The target is a bacterial leucine-rich repeat domain-containing protein.

Target sequence: MSDLARQLIAKNKQSRATFLDLGNCGLSEVPAEIADLVWLESVSFASEWLDVDGRRWDWRHTENGGAKNELLIEIGPLARLTALRSLFVSETQVSDLGALSGLTGLQALYISNSQVRDLGALSGLTGLQTLDISNTQVSDLGALSGLTGLQELYVSNTQVSDLGALSGLTGLQTLNVSNTRVRDLGALAGLTGLQTLYASITQVSDLGALSGLTGLQTLYVSNTQVSDLRGAVWG

Starting minibinder sequence: NKFDFAAFAISIADNFELVMIKRLSENKILIKMRSDYDIDEVEDVIIDSLDDEDIEYDEVERVSADEENQLYEFYVYLKED

The two are predicted to dock like this:
């Protein structure tokens, strides 16, 4: 276990701060000692993370100077942190989300650039508002179908193709499906709260599902088949 | 009477290889697209799309034009309600 992580945990035990930055601590597993820090509302294992607070994009950086947590796999000790609202485990080797299944207060989960494939542990996290699973091996969004509080979903650079699980998520405001296998936007019909759609580098050819989405303000569709009629002329 | 962003986006996408379209503010739209038309023709088609959708506007402003790479950017300034 990293001496830096041990020192940061000990400092948190004294301060009772609700945020703990364990970024760049060279971790291969979450230290067992974190389980005592039951006041934690937010924990980051990432070197940098994105915080959206109405000013669009606000990058945060860890203050720690150790090695990245890019070999982090085991997150079991987090299961005790029932006050957690936000968790950042991007750029890790995390794949098993089982420790999170009881964290019913979780509102934001950032697990981009990880080894996650199975979202099953998330299916009961009905308070979840933001989920970033970009740059993972996820292909099945079925676990998300009951997460009606979801407002922001980032699934770019995954193997996702079927958006059916999203059709009832009427609170969804931002969806990023760029660089996926999506071709049918039909599940988005009726999601009138949707404001931003990133669908670049997909096989989408028909934007008809977006008709009637009165909240829509931003659309990215570069490198799709929406305007690919000229290819048919040449072929 | 309300500006229909999605209908406008669909209309633009029917005429161009749409890269992105974004409402920057209540009355300002950014459009980025590729086309083999020259910039005068692209602007005319944007205006036609505005007219076809019954969208009232003050101005279509050329933000950038890279005719060699067929990449164009425009602002559309909508009339205030």
């Amino acid at each position: 276990m990293s001496d830096l992580a041990r020192q940061l945990i000990a400092k948190n035990k004294q301060s009772r701060a609700t945020f703990l930055d364990l970024g760049n601590c060279g971790l291969s597993e979450v230290p067992a000692e974190i389980a005592d820090l039951v006041w934690l509302e937010s924990v980051s294992f990432a070197s940098e993370w994105l915080d959206v607070d109405g000013r669009r994009w606000d990058w945060r950086h860890t203050e720690n100077g150790g090695a990245k947590n890019e070999l982090l796999i085991e997150i079991g000790p987090l299961a005790r942190l029932t006050a957690l609202r936000s968790l950042f485990v991007s750029e890790t080797q995390v794949s098993d989300l089982g420790a999170l299944s009881g964290l019913t207060g979780l509102q934001a989960l950032y697990i981009s650039n990880s080894q996650v494939r199975d979202l099953g542990a998330l299916s009961g996290l009905t308070g979840l508002q933001t989920l970033d699973i970009s740059n993972t091996q996820v292909s099945d969004l079925g676990a998300l179908s009951g997460l009606t509080g979801l407002q922001e979903l980032y699934v770019s650079n995954t193997q996702v193709s079927d958006l059916g699980a999203l059709s009832g998520l009427t609170g969804l405001q931002t969806l990023n499906v760029s660089n996926t296998r999506v071709r049918d936007l039909g599940a988005l019909a009726g999601l009138t709260g949707l404001q931003t759609l990133y669908a670049s580098i997909t096989q989408v050819s028909d934007l008809g599902a977006l008709s009637g989405l009165t909240g829509l303000q931003t659309l990215y569709v570069s490198n799709t088949q929406v305007s690919d009629l000229r290819g048919a002329v040449w072929g | 009477n309300k500006f229909d962003f999605a209908a406008f986006a669909i209309s633009i996408a029917d005429n161009f290889e749409l890269v992105m379209i974004k409402r920057l503010s209540e009355n300002k739209i950014l459009i980025k697209m590729r086309s083999d038309y020259d910039i005068d023709e692209v602007e005319d088609v944007i205006i036609d799309s505005l007219d076809d959708e019954d969208i009232e506007y003050d101005e279509v402003e050329r933000v950038s034009a890279d005719e060699e790479n067929q990449l164009y950017e425009f602002y559309v300034y909508l009339k205030e309600d």

All structures and binding effects here are computed predictions, so experiments might show something different.

Given proline in place of Ala13 and alanine in place of Val19, the binder will likely bind far worse than the starting design, our baseline. Ala13 grazes target Leu207, Val226 and Ser227, whereas proline holds no steady contact, and the binder shifts. Position 19 still hydrogen-bonds to the target's backbone, so proline's tendency to break helices is a plausible cause.

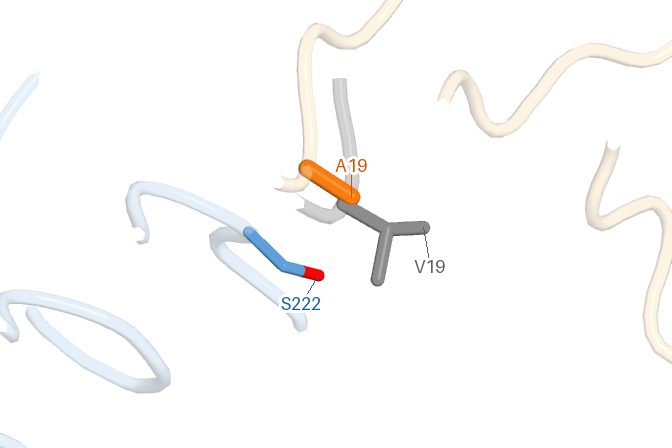
Alanine in place of Val19 beside target Ser222, with the old side chain gray, the new one orange and the target blue. Throughout, dashed lines are the polar contacts of just the one model drawn; only those that persist from model to model count as bonds in the text.

Glutamine in place of Phe5, with asparagine in place of Leu18, appears to compromise predicted binding severely. In the baseline, Phe5 rests against target Leu216, Gln217 and Thr218, and Leu18 against target Val221. The variant cannot be placed reliably, perhaps because two hydrophobic contact residues turn polar at once.

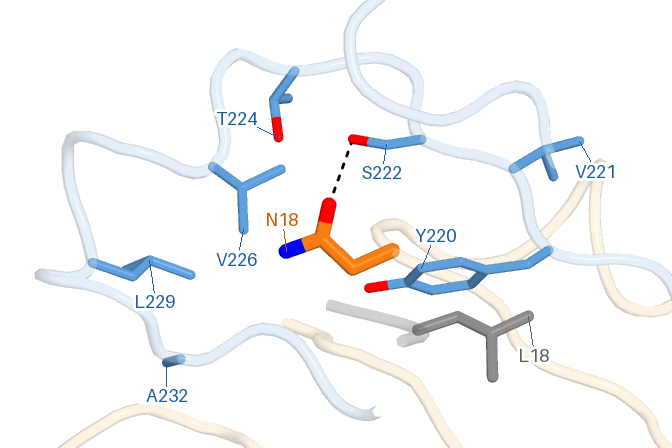
Asparagine in place of Leu18, with target Tyr220, Val221, Ser222 and Val226.

Tryptophan in place of Ala6 and tyrosine in place of Ile10 together appear highly detrimental to modelled binding. Ala6 originally brushes target Leu210, Leu213 and Leu216, while Ile10 meets target Leu207. No trustworthy complex emerges, and one inference is that this face of the binder's first helix lacks room for two large rings.

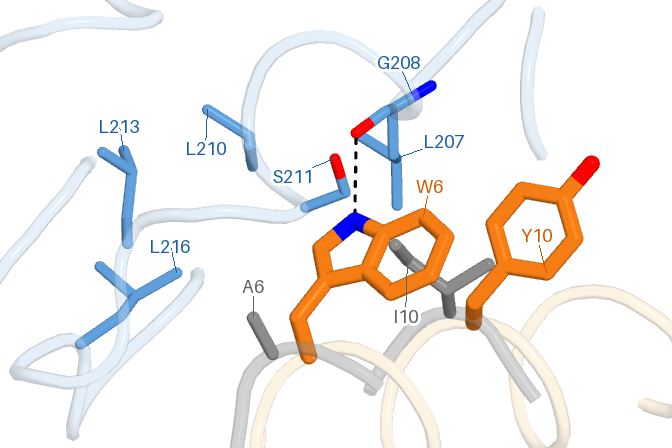
Tryptophan in place of Ala6 and tyrosine in place of Ile10, with target Leu207, Leu210, Leu213 and Leu216.

When leucine in place of Lys2 and glycine in place of Ala13 are set against the baseline, the predicted advantage goes to the baseline by a wide margin. The binder sits differently: position 2, formerly without steady contact, reaches target Leu216, Gln217 and Thr218, the patch Phe5 occupies in the baseline. Glycine loses alanine's light contacts and may loosen the helix.

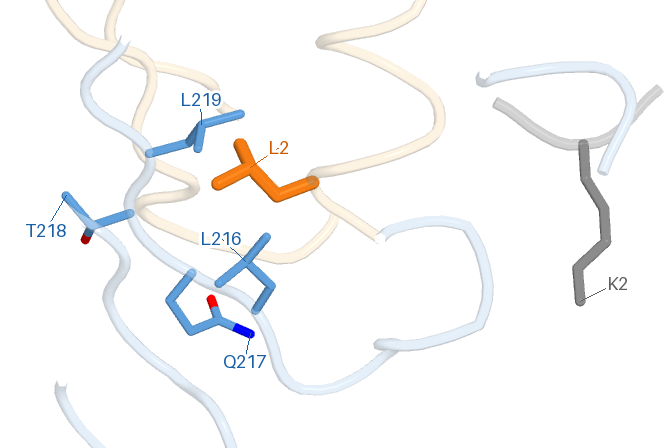
Leucine in place of Lys2 near target Leu216 through Leu219, with the old binder overlaid on the new pose.

Should the binder take leucine in place of Glu17, asparagine in place of Val19 and leucine in place of Asp36, recognition is expected to deteriorate. Position 17 trades target Ser227 for Trp234, Asn19 retains backbone pairing, and Leu36 newly reaches target Arg230 and Trp234. These contacts do not explain the decline, but they show that new packing need not help.

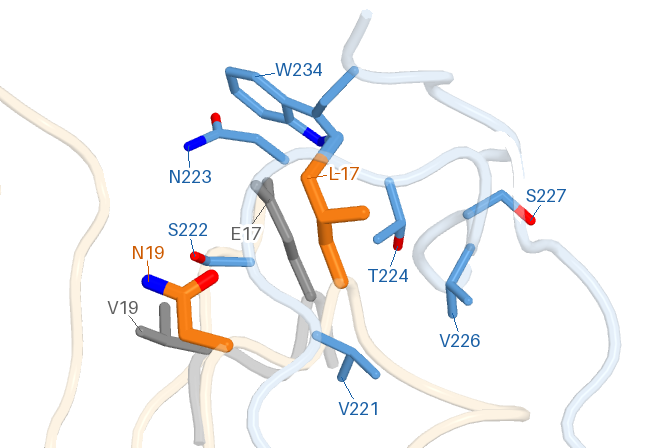
Asparagine in place of Val19 and leucine in place of Glu17, with target Val221, Ser222, Ser227 and Trp234.

Compared with the baseline, the binder carrying valine in place of Ile10 and phenylalanine in place of Val19 shows a loss of predicted affinity. Position 10 still meets target Leu207, and position 19 keeps its contacts while adding a backbone hydrogen bond to target Ser222. Valine may cover the leucine less fully, though the contacts offer no clear cause.

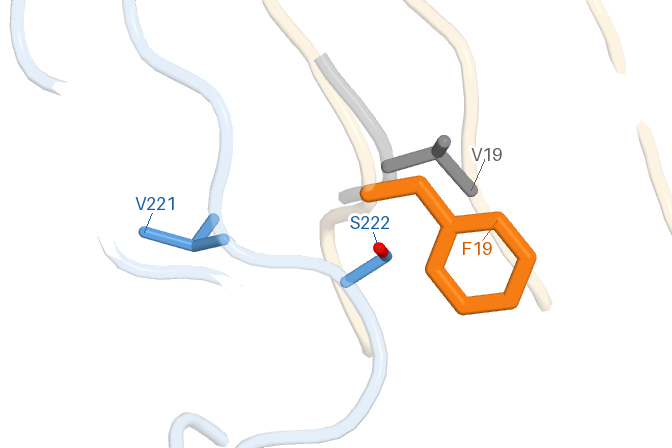
Phenylalanine in place of Val19, with target Val221 and Ser222.

With aspartate in place of Phe5 and serine in place of Val19, the binder will likely bind much more weakly. Its position on the target becomes uncertain. Aspartate puts a charge where a ring lay against target Leu216, and serine is less suited than valine to the strand that pairs with target Val221, so either could contribute.

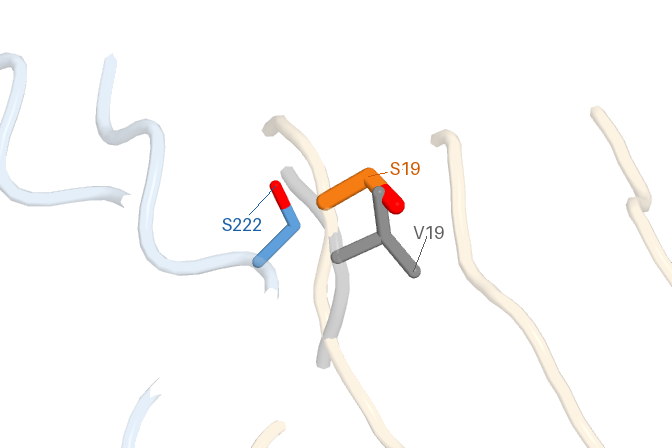
Serine in place of Val19, with target Ser222.

Valine in place of Ala9, with phenylalanine in place of Leu18, appears to undermine computed binding badly. Ala9 only skims target Leu219, and Leu18 sits against target Val221. Both replacements are bulkier and might crowd the interface, but there is no dependable structure to confirm this.

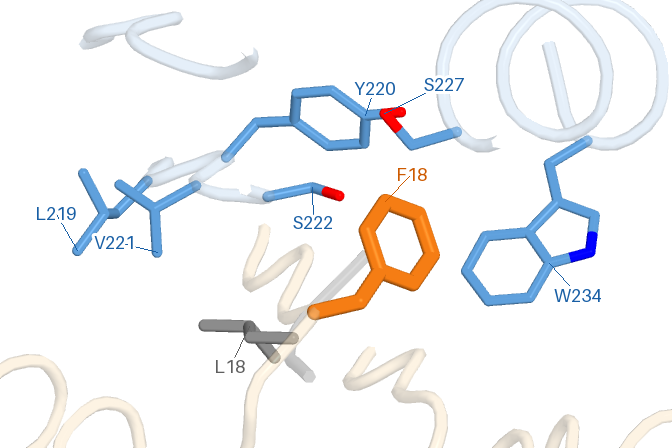
Phenylalanine in place of Leu18, with target Leu219 through Ser222, Ser227 and Trp234.

Glutamate in place of Phe5, arginine in place of Ala6 and tyrosine in place of Arg23 appear very harmful to predicted binding. No convincing arrangement is found. The first two bring charges toward target Leu216 and neighboring leucines, where shedding water would probably be costly. Arg23 lies against target Gln217 and bonds to its backbone, but the effect of replacing it cannot be separated out.

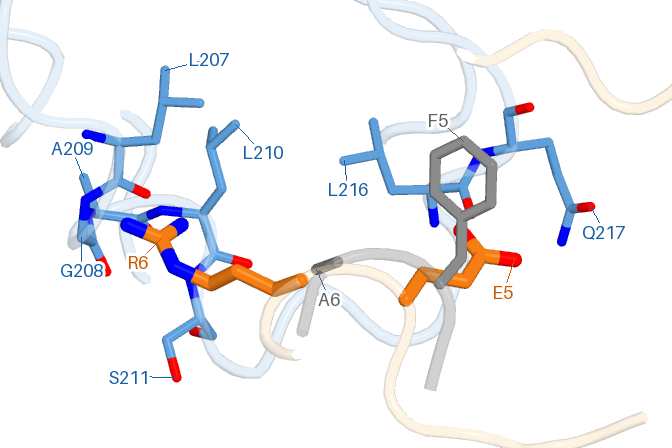
Arginine in place of Ala6 and glutamate in place of Phe5, overlaid on the earlier pose near target Leu210, Leu216 and Gln217.

Weighing aspartate in place of Glu17 and isoleucine in place of Val42 against the baseline, the predicted advantage goes to the variant. Glu17 simply rests against target Ser227, while the shorter aspartate also hydrogen-bonds to it, and binder Ile10 gains contact with target Ser211. Position 42, in the second helix, has no steady target contact either way. The new bond may help, though neither substitution is tested alone. Both enter the baseline.

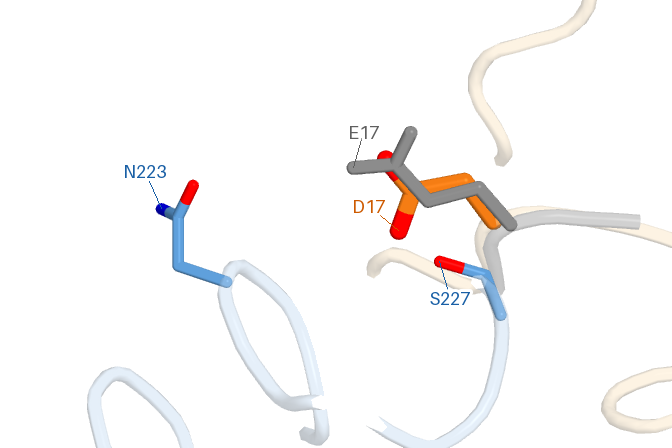
Aspartate in place of Glu17, with target Asn223 and Ser227.

Should isoleucine go in place of Phe5 and asparagine in place of Asp14, recognition is predicted to weaken. Isoleucine retains target Leu216 and Gln217 but loses Thr218, suggesting that it cannot span the patch as the ring does. Position 14 gives up a hydrogen bond to target Arg230, and binder Ile21 loses its packing against target Leu219.

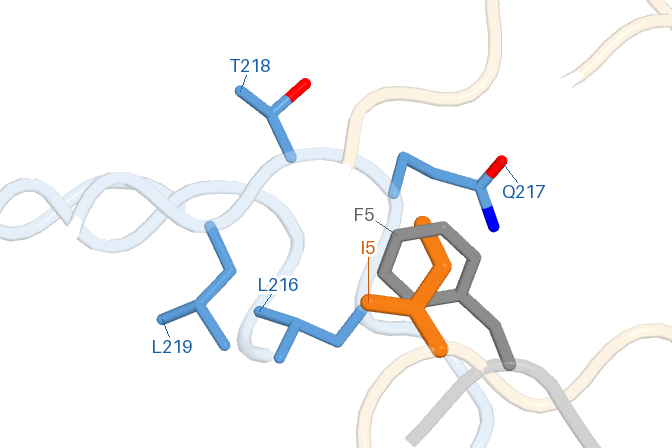
Isoleucine in place of Phe5, with target Leu216 through Leu219.

Relative to the baseline, the binder with glutamate in place of Asp14, tyrosine in place of Leu30 and glutamine in place of Glu53 shows a gain in predicted affinity. Position 14 exchanges its bond to target Arg230 for glancing contact with Val226 and Ser227. Binder Asp17 gains a hydrogen bond to the backbone of target Asn223 while giving up one to Ser227, and Ile10 leaves target Ser211. Positions 30 and 53 make no steady target contact, so the source of the gain is unclear. All three substitutions are carried forward.

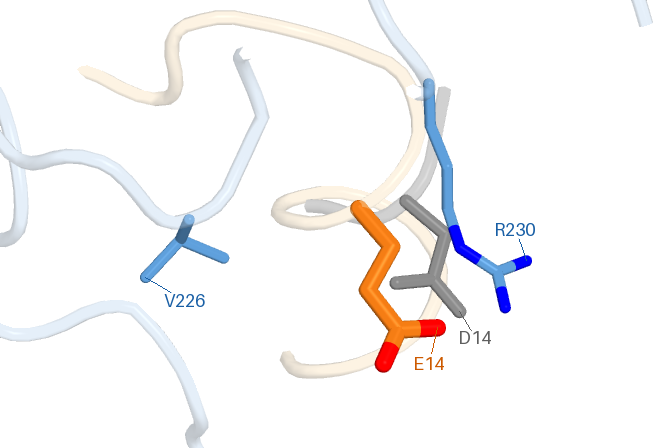
Glutamate in place of Asp14, with target Val226 and Arg230.

If given methionine in place of Ala13 and asparagine in place of Asp17, the binder will likely bind far worse. Methionine presses against target Leu207 and Val226, which alanine only brushes, while Asn17 loses the hydrogen bonds to target Asn223 and Ser227. Extra bulk at 13, the missing carboxylate at 17, or both may be responsible.

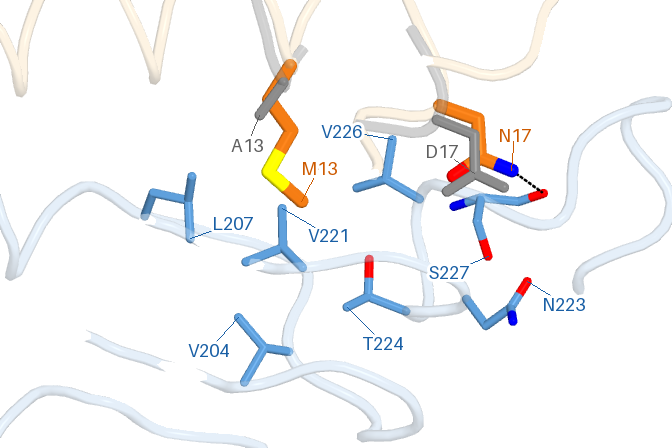
Methionine in place of Ala13 and asparagine in place of Asp17, with target Leu207, Asn223, Val226 and Ser227.

Methionine in place of both Phe5 and Leu18 appears to compromise modelled binding. Of the ring's three target partners, Met5 keeps only Gln217, and position 18 moves from target Val221 to Leu229 and Trp234. The binder shifts, and Asp17 loses its bond to target Asn223. Flexible methionines may match the originals in hydrophobicity without matching their shape.

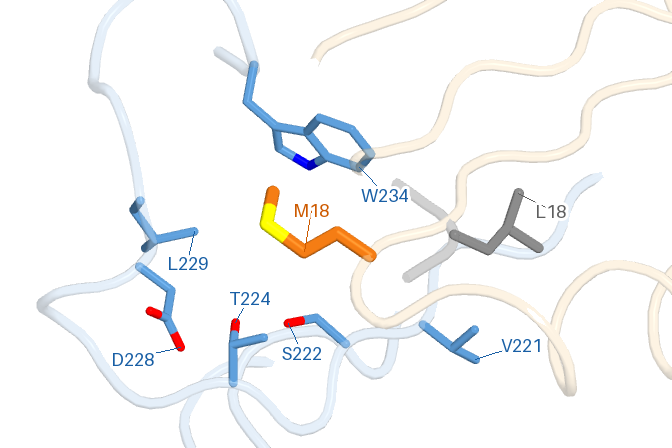
Methionine in place of Leu18 near target Val221, Leu229 and Trp234, with the old binder overlaid on the new pose.

Histidine in place of Phe5, threonine in place of Ala13 and isoleucine in place of Glu41 appear strongly detrimental to predicted binding. The variant has no well-defined placement. Histidine offers a more polar ring to target Leu216, and branched threonine may fit the helix poorly near target Leu207. Glu41 has no steady target contact to lose.

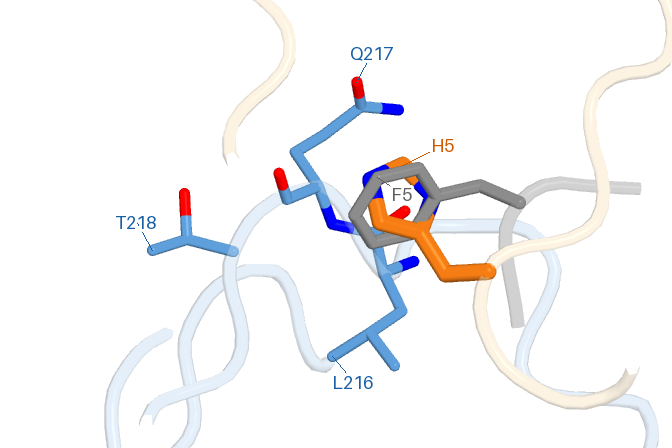
Histidine in place of Phe5, overlaid on the earlier pose near target Leu216, Gln217 and Thr218.

When phenylalanine in place of Arg34 and asparagine in place of Asp51 face the baseline, the variant has the predicted advantage. Neither position, in the second strand and second helix respectively, steadily touches the target before or after. Binder Asp17 gains packing against target Ser222, so the effect may be indirect, but the contacts do not settle it. Both substitutions join the baseline.

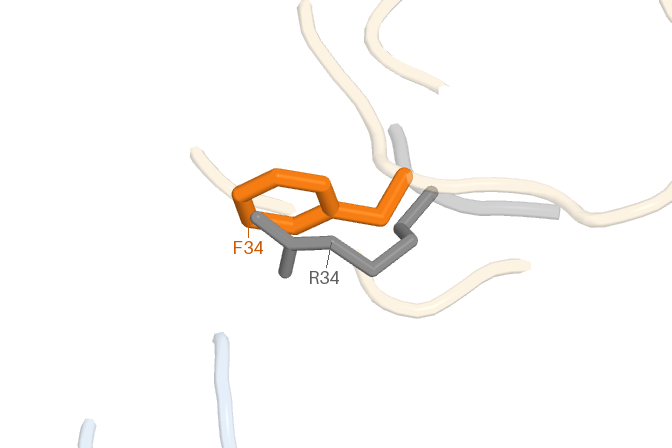
Phenylalanine in place of Arg34, with no target residue close enough to draw.

Should the binder receive leucine in place of Ala13 and arginine in place of Lys22, recognition is expected to deteriorate sharply. The complex cannot be modelled with confidence. Lys22 lies against target Thr218, and arginine preserves its charge, so crowding by leucine near target Leu207 and Val226 is a tempting but unproven explanation.

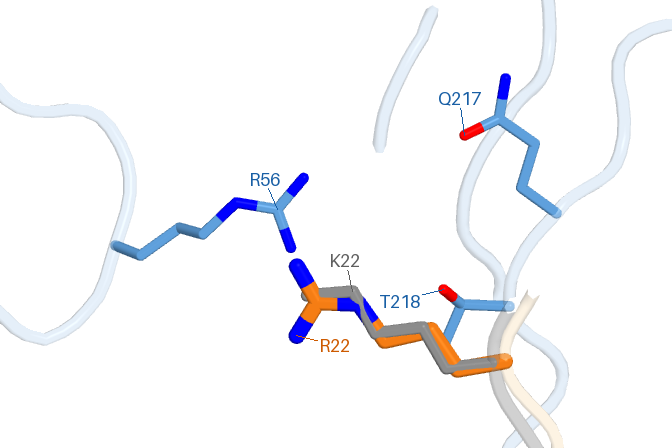
Arginine in place of Lys22, with target Arg56, Gln217 and Thr218.

Against the baseline, the binder carrying phenylalanine in place of Ile10 and valine in place of Glu14 shows a large loss of computed affinity. Ile10 fits against target Leu207 and Leu210, and Glu14 grazes target Val226 and Ser227, but the variant's contacts are too uncertain to describe. The ring may be too large, and valine may weaken the helix.

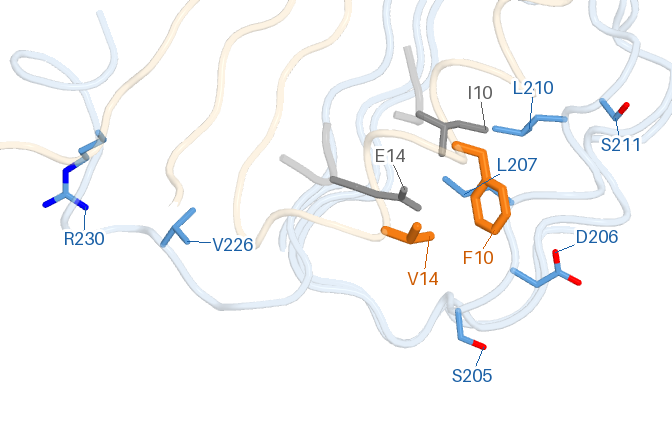
Phenylalanine in place of Ile10 and valine in place of Glu14, with target Leu207, Leu210, Val226 and Arg230.

The best design overall carries Glu14, Asp17, Tyr30, Phe34, Ile42, Asn51 and Gln53. It is predicted to bind far better than the start, with a confidently modelled interface.

Final sequence: NKFDFAAFAISIAENFDLVMIKRLSENKIYIKMFSDYDIDEIEDVIIDSLNDQDIEYDEVERVSADEENQLYEFYVYLKED

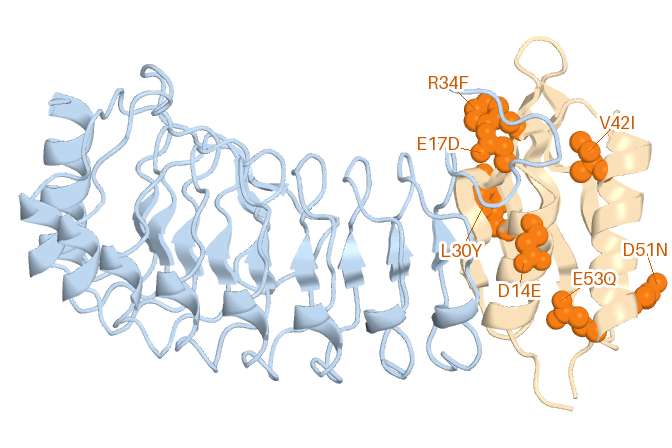
The final complex, with the target pale blue, the binder pale orange and side chains that differ from the start as orange spheres.

The predictions favor a binder that pairs its first strand with the target's backbone: Leu18 with target Val221 and Ser222, Ile21 with target Leu219, and Arg23 with target Gln217. Binder Met20 and Lys22 add packing around target Thr218. Alongside, the first helix does best with phenylalanine at 5, spanning target Leu216 through Thr218, and isoleucine at 10, against target Leu207 and Leu210. Alanine is favored at binder positions 6, 9 and 13, leucine at 18, and aspartate at 17, where it bonds to target Asn223.

The predictions argue against polar or non-aromatic replacements for Phe5, rings at 10 or 18, and added bulk or helix breakers among those alanines. Because substitutions always come in groups, each preference is an inference. Every predicted gain leaves the hydrophobic contact residues intact and changes only the rim of the interface or positions away from it.